# Reading a nanobody interface with 4a-hydroxytetrahydrobiopterin dehydratase

The starting design is a nanobody whose three binding loops, CDR1 to CDR3, sit against a mostly helical face of 4a-hydroxytetrahydrobiopterin dehydratase from a Nitrospirota bacterium.

Starting design: EVQLQASGGGLVQAGGSLRLSCAASGSSFSPLSMAWYRQSPGKERELVAKSTYGGKTYADSVKGRFTISNDAAKNTVDLQMNSLKPEDTAVYYCNAVAYRRGGPGSSLVHVWGQGTQVTVSS

Target: METAMDSGWIESGSAIEREFTFSSYLDGAKFAATVAEKAEEVAHHPDIVIGYKKVKIITTTHDRGDTVTQKDINLANEIDTLYQAG

Structure prediction before any mutation:
């Protein structure tokens, strides 16, 4: 299993998470909505926490006893790509 | 289908100002980023200004003179151009990067509009 640790994702319990920063609150909310659309497309859903000018995303695989799987790594990479394009 | 439309160009004397606007047509368009580019005759298209999650970026040649902004009332991304110089003469284009669900890979697409001519006379 490959991790996304070098891309700014960190292990947090049985999940991986990353905090993304924005120059405005609204950009963070729009990013969260785009991540949600990607999650629907790939049928793998993270927790998305919208804070002031930052968004934390937490992903794990619930049907495997809450553990990080390749689904989480793939989703993390997709999210990083969306953020870099923004 | 989404289309971008740049407007606001024209002829202006050096030292003058113009405001360009970029509007998207079509439903449900929420781009990840928007940018202004320009192309002068015989030159490659160059980035002028970009609005990103990290803030706004500008080409060195326009810093302090141009400002990119969102106009929420018109739902446009605007480029305010002050202290214009003859070397700013170009066709100005707007560009968006958007997420298109159902595409391969990351599903990122670049959307371009028709340009608007800016001519700055001495």
């Amino acid at each position: 299993m490959e991790t996304a640790m070098d891309s700014g994702w960190i292990e947090s319990g049985s999940a991986i998470e990353r905090e993304f920063t924005f120059s405005s609150y609204l950009d963070g909310a729009k990013f969260a909505a785009t991540v949600a659309e990607k999650a629907e497309e790939v049928a793998h859903h993270p927790d998305i926490v919208i804070g002031y000018k930052k968004v934390k995303i937490i992903t794990t695989t619930h049907d495997r006893g809450d553990t990080v799987t390749q689904k989480d790594i793939n989703l993390a990479n997709e999210i990083d790509t969306l953020y870099q394009a923004g | 289908e989404v289309q971008l439309q740049a407007s606001g160009g024209g002829l202006v004397q050096a030292g003058g100002s113009l405001r360009l606007s970029c509007a998207a047509s079509g439903s449900s368009f929420s781009p990840l980023s928007m940018a202004w580019y320009r192309q002068s005759p015989g030159k490659e298209r160059e980035l002028v200004a970009k609005s990103t999650y990290g803030g706004k970026t500008y080409a060195d040649s326009v810093k302090g003179r141009f400002t990119i902004s969102n106009d929420a009332a018109k739902n446009t991304v605007d480029l305010q151009m002050n202290s214009l110089k003859p070397e700013d003469t170009a066709v100005y284009y707007c560009n968006a990067v958007a997420y298109r669900r159902g595409g391969p890979g990351s599903s990122l697409v670049h959307v371009w509009g028709q340009g608007t001519q800016v001519t700055v006379s001495s």

Numbering is sequential along each chain and follows no antibody scheme. In CDR1, L32 rests against target L82 and A85, while S33 hydrogen-bonds to the A85 backbone and touches the target's final residue, G86. In CDR2, T52 also meets G86, and Y53 nestles among target F22, D27, F31, Y83 and G86, its backbone hydrogen-bonding with target S23. In CDR3, Y99 lies along target T34, E37, K38 and L82 and hydrogen-bonds to E41. Binder R101 and L108 contact target E41 and A85, respectively.

All structures and outcomes here are computed rather than measured, with each effect judged by comparing how predicted interfaces score. Each mutant is made from and compared with the parent sequence, meaning the best design so far.

## CDR1 and CDR2 at the target's C-terminus

How does the binder fare with S33→E in CDR1?

Result: The mutant comes out far behind in the prediction. Serine hydrogen-bonds to the backbone of target A85 and touches G86, whereas with glutamate the binder cannot be placed reliably. A negative charge may be unwelcome near the target's terminal carboxylate.

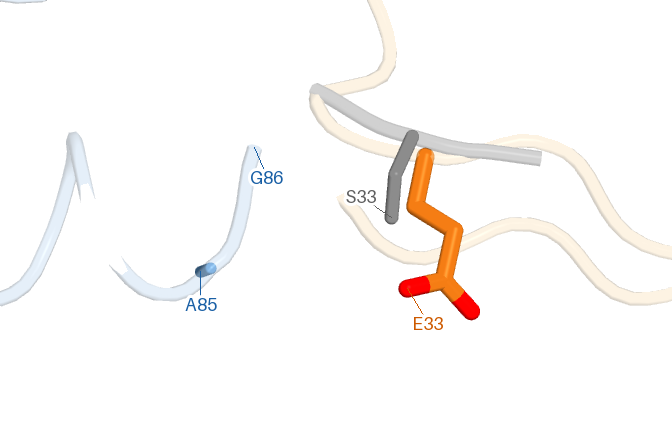
S33→E is overlaid on the parent's pose, with the old side chain gray, the new one orange and target A85 and G86 blue. The close-ups each come from a single predicted structure, whose polar contacts are dashed; some don't hold up in repeat predictions, and the text doesn't count them.

What does T52→S do in CDR2?

Result: It is inferior by the score. Threonine sits against target G86, but serine only grazes S23, D27 and G86, and binder Y53 loses a hydrogen bond from its backbone to target S23. Threonine's methyl group may help seat the loop in this parent.

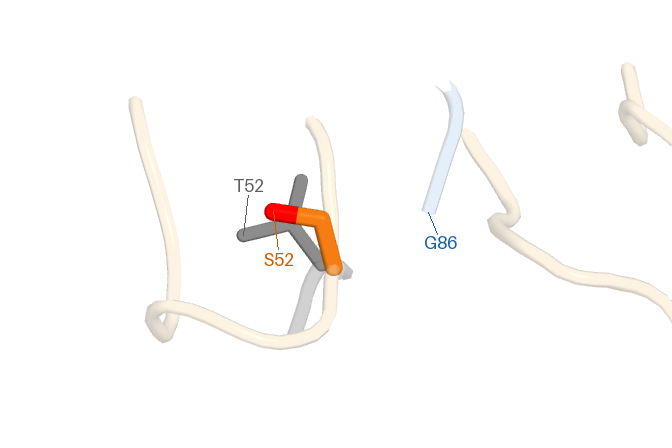
T52→S is shown beside target G86.

## CDR1 and CDR3 along the helices

What follows from L32→I/S106→L?

Result: The calculation strongly disfavors the pair. In the parent, L32 contacts target L82 and A85, and S106 brushes target K38. The mutant has no dependable placement. Isoleucine branches closer to the backbone and might fit less well, but neither swap is tested alone.

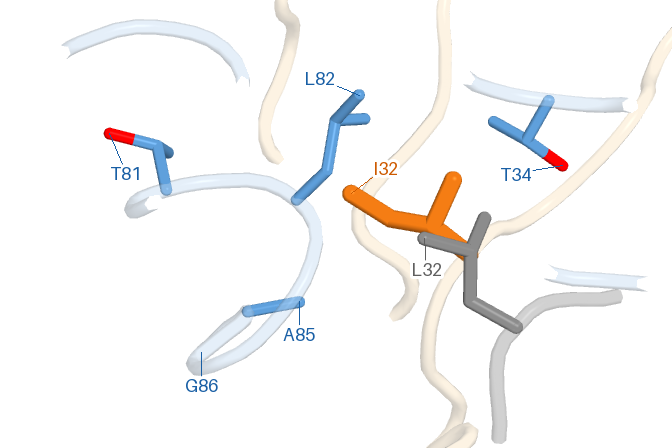
L32→I is shown with target T34, T81, L82, A85 and G86.

Where does G102→N in CDR3 leave the design?

Result: It comes out about level, and the swap is not kept. Glycine skims target E41, and asparagine finds no lasting partner, suggesting that this position contributes little.

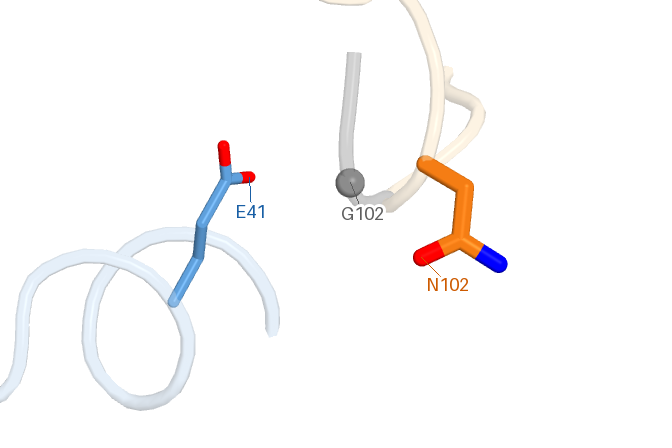
G102→N appears near target E41.

How does S33→T/V97→A compare with the parent sequence?

Result: It is far inferior by the score. Binder S33 bonds to the backbone of target A85, which binder V97 lightly touches, but the mutant's position on the target is uncertain. Threonine retains a hydroxyl, so its added methyl or the space left by alanine could be responsible.

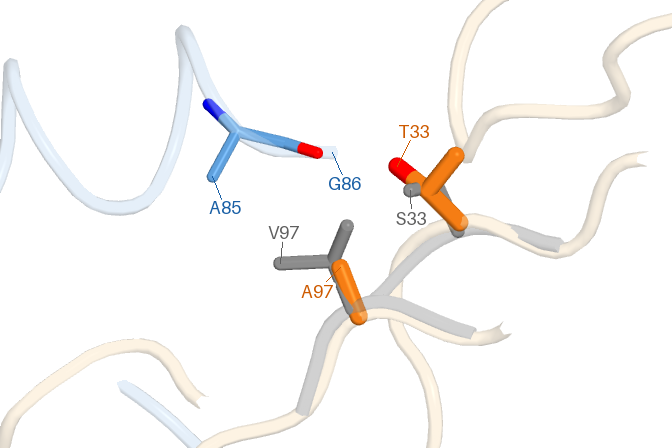
S33→T/V97→A is overlaid on the parent's pose beside target A85 and G86.

What happens with P31→V in CDR1?

Result: This mutant comes out ahead in the prediction and becomes the parent sequence. Proline has no consistent target contact, and valine only grazes target K30. Elsewhere, new hydrogen bonds join binder S30 to target E37, and binder N75 and the A72 backbone to target K30. Meanwhile, binder Y99 loses its contact with E37, and R101 its contact with E41. Removing proline's rigid ring plausibly lets CDR1 and the nearby framework settle differently.

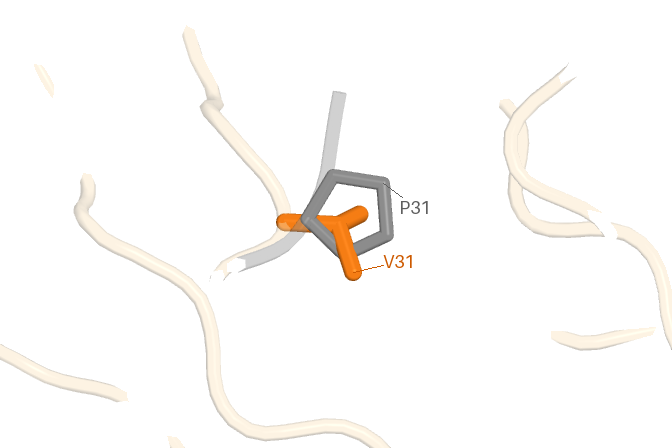
P31→V is shown with no target residue close enough to be drawn.

## CDR2 and the neighboring hydrophobic surface

With V31 in place, what does T52→S do?

Result: The calculation rates it about the same, so T52 stays. In this parent, threonine only brushes target S23, D27 and G86, as does serine, and the mutant adds a contact between binder S30 and target T34. The methyl group seems to matter less once threonine is no longer snug against G86, showing how a swap can depend on its background.

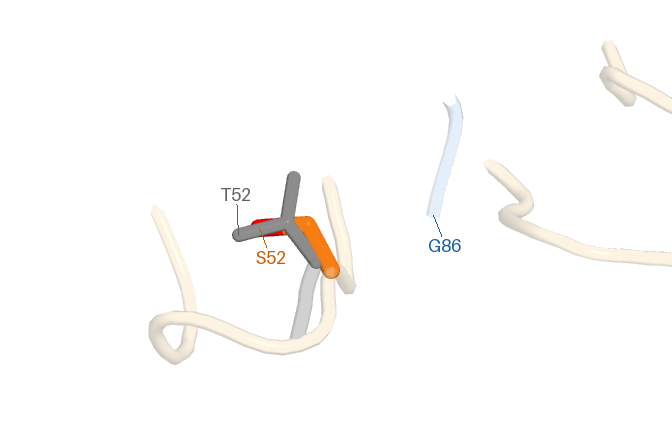
T52→S is drawn next to target G86.

What is the effect of Y53→F?

Result: The swap is disfavored by the calculation. Phenylalanine keeps tyrosine's contacts with target F22, D27, F31, Y83 and G86, and the backbone-to-backbone bond with S23. However, a further hydrogen bond from its backbone to S23 disappears, as does a contact that binder L108 makes with target T81 in this parent. Neither involves the missing hydroxyl directly, so that group may help by positioning the ring.

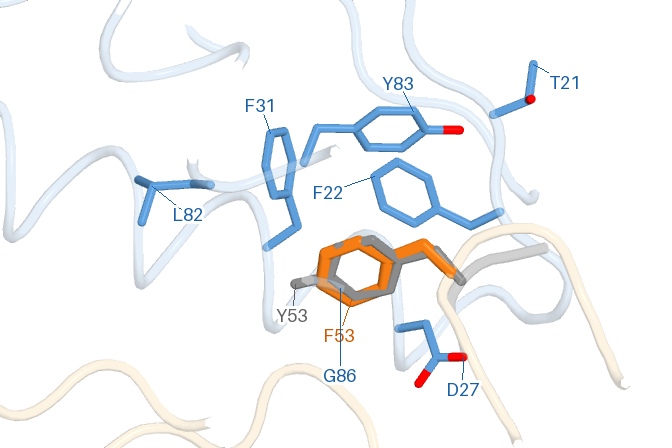
Y53→F is shown among target T21, F22, D27, F31, L82, Y83 and G86.

How does the design respond to L32→F/L108→K?

Result: It falls far behind in the prediction. The parent's leucines cover a largely nonpolar patch, L32 on target L82 and A85, and L108 on T81 and A85. No reliable arrangement emerges for the mutant. A bulky ring, a charge on that patch or both could be the cause.

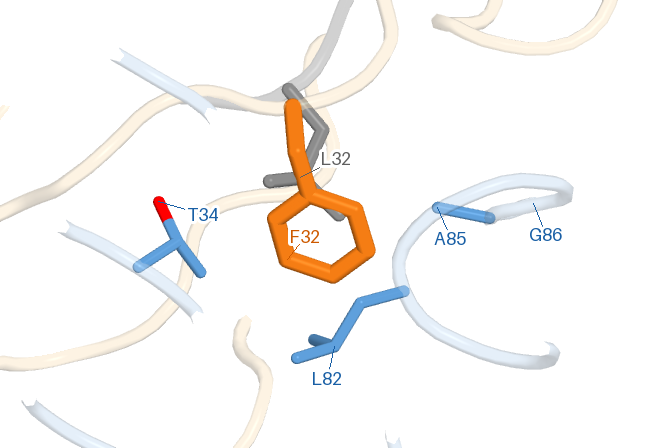
L32→F appears with target T34, L82, A85 and G86.

Where does Y53→H stand?

Result: It is far inferior by the score. Histidine still meets target F22, Y83 and G86 and keeps the backbone pairing with S23, even adding hydrogen bonds to D27 and the G86 backbone. Yet it gives up close packing with target F31 and D27 and the additional S23 bond, and binder L108 leaves target T81. New polar bonds apparently cannot replace the fit of the larger ring.

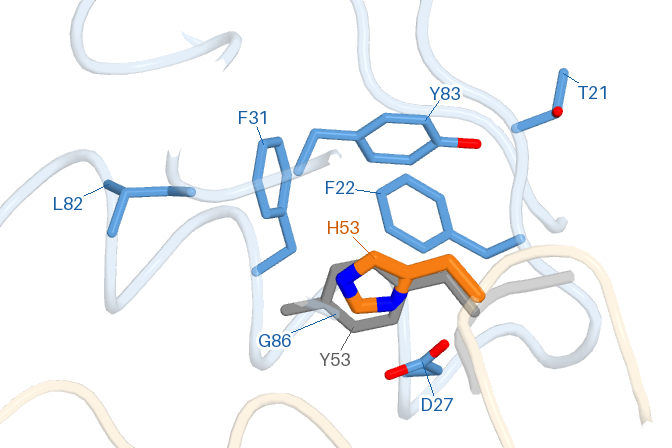
Y53→H is drawn amid target T21, F22, D27, F31, L82, Y83 and G86.

## CDR3 and the charged helix

What comes of G105→S?

Result: The prediction is essentially unchanged, and G105 stays. Neither residue holds a contact with the target. Binder S30 gains contact with target T34 while binder L108 loses target T81, with no clear net effect.

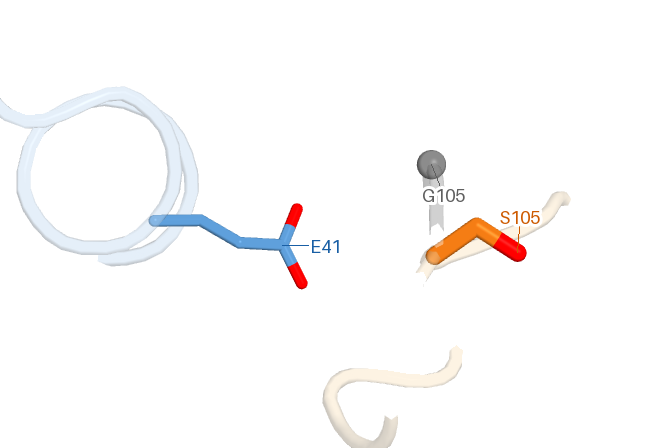
G105→S is shown with target E41.

How is Y99→E judged?

Result: It is strongly disfavored by the calculation. Tyrosine lies across target T34, K38 and L82 and hydrogen-bonds to E41, while the glutamate mutant cannot be positioned with confidence. The swap probably costs both the ring's broad surface and a hydrogen-bond donor, and would put a negative charge near target E37 and E41.

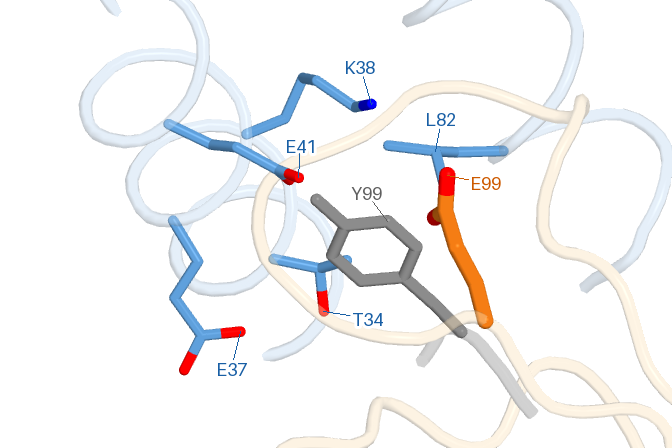
Y99→E is overlaid on the parent's pose with target T34, E37, K38, E41 and L82.

What about G55→S/S106→D, spanning CDR2 and CDR3?

Result: The pair comes out far behind in the prediction. The original contacts are light, G55 with target S23 and S106 with target K38 and E41, yet the mutant has no trustworthy placement. Aspartate might repel E41, or CDR2 might need glycine's flexibility. The contacts do not settle which, if either, applies.

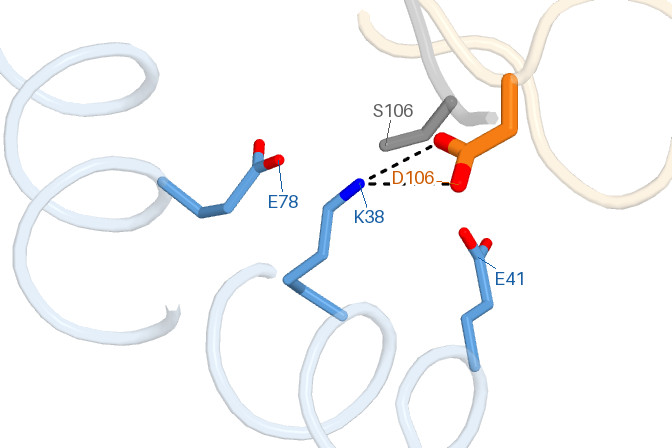
S106→D appears near target K38, E41 and E78.

## CDR1 and CDR2 around the terminal helix

What does S33→R/G54→H do?

Result: The pair is favored by the calculation and joins V31 in the parent sequence. Arginine keeps contact with target G86 but lacks serine's hydrogen bond to A85. Histidine rests against target Y83, whereas glycine only skims target S23. The added ring contact may help, and a positive charge may suit the target's C-terminus, consistent with the glutamate result. Neither swap can be credited alone.

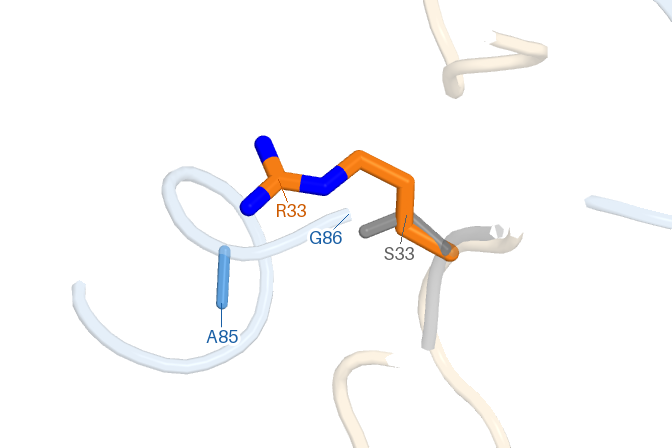
S33→R is shown beside target A85 and G86.

How does T52→V/Y53→V turn out?

Result: It is far inferior by the score. In the parent, T52 makes only glancing contacts, while Y53 fills the site lined by target F22, D27, F31, Y83 and G86. The mutant's placement is unresolved. Given the other swaps at binder position 53, losing the ring is the likelier cause, though T52→V may contribute.

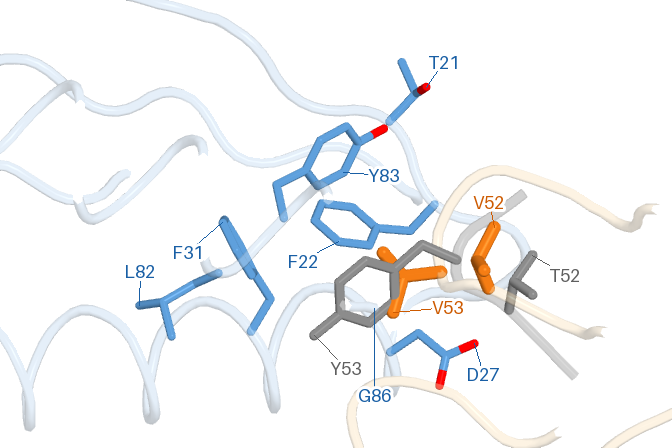
T52→V/Y53→V is drawn with target T21, F22, D27, F31, L82, Y83 and G86.

What is the outcome of L32→Y?

Result: The calculation heavily disfavors it. Leucine fits against target L82 and A85, but tyrosine yields no reliable complex. This single swap shows that the position is sensitive. Along with the paired mutants carrying isoleucine or phenylalanine, it suggests that leucine's shape matters as well as its hydrophobicity.

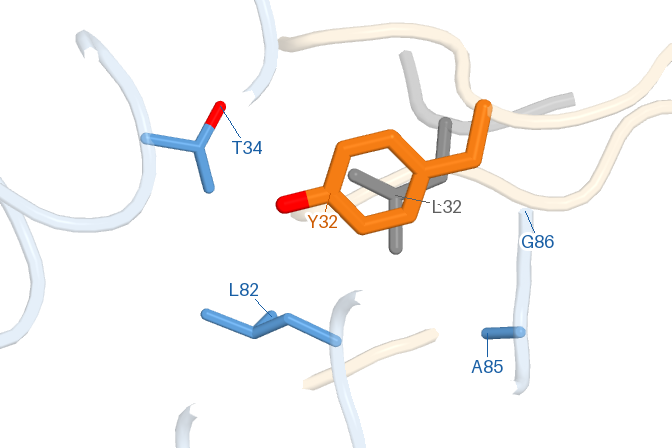
L32→Y appears beside target T34, L82, A85 and G86.

How does Y53→L compare?

Result: The mutant lands far behind in the prediction and is not kept. Leucine retains target F22, Y83 and G86 and the S23 backbone bond, and adds a backbone bond with G86, but it no longer lies against D27 or F31. Binder H54 gains a hydrogen bond to target Y83. Against that, binder V31 and Y99 lose hydrogen bonds to target K30 and K38, respectively, and binder L32 loses target A85. A less complete fit here seems to shift the wider interface.

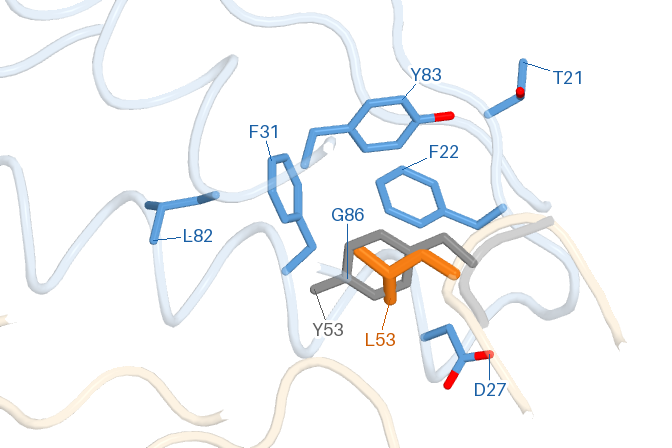
Y53→L is shown among target T21, F22, D27, F31, L82, Y83 and G86.

## The interface as a whole

The best design overall carries P31→V/S33→R/G54→H. It comes out far ahead of the starting design in the prediction, and its interface is modelled with confidence.

Final design: EVQLQASGGGLVQAGGSLRLSCAASGSSFSVLRMAWYRQSPGKERELVAKSTYHGKTYADSVKGRFTISNDAAKNTVDLQMNSLKPEDTAVYYCNAVAYRRGGPGSSLVHVWGQGTQVTVSS

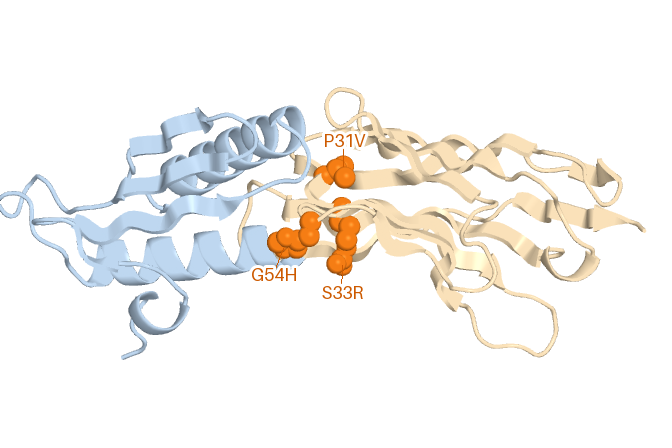
The final complex is shown with the target pale blue, the binder pale orange and the side chains that differ from the start as orange spheres.

The predictions favor an interface built on binder Y53, L32 and Y99. Position 53 suits a large aromatic ring that reaches target F31 as well as F22 and Y83, with tyrosine preferred to phenylalanine. Position 32 suits leucine against target L82 and A85. At position 99, tyrosine combines a broad surface over target T34, K38 and L82 with hydrogen bonds to K38 and E41.

Around this core, the calculation favors valine over proline at binder position 31, and R33 together with H54 beside target G86 and Y83. Polar contacts complete the modelled rim: binder N75 and the backbones of V31 and A72 bond to target K30, binder S30 bonds to target E37, binder R101 forms a salt bridge with E37, and binder S106 bonds to target E41.

The predictions argue against histidine or leucine at binder position 53, tyrosine at 32, and glutamate at 33 or 99. Swaps at 55, 97, 106 and 108 warrant caution, although they are disfavored only as members of pairs. Overall, they favor preserving the fit of the leucine and both tyrosines while varying the loop residues next to them.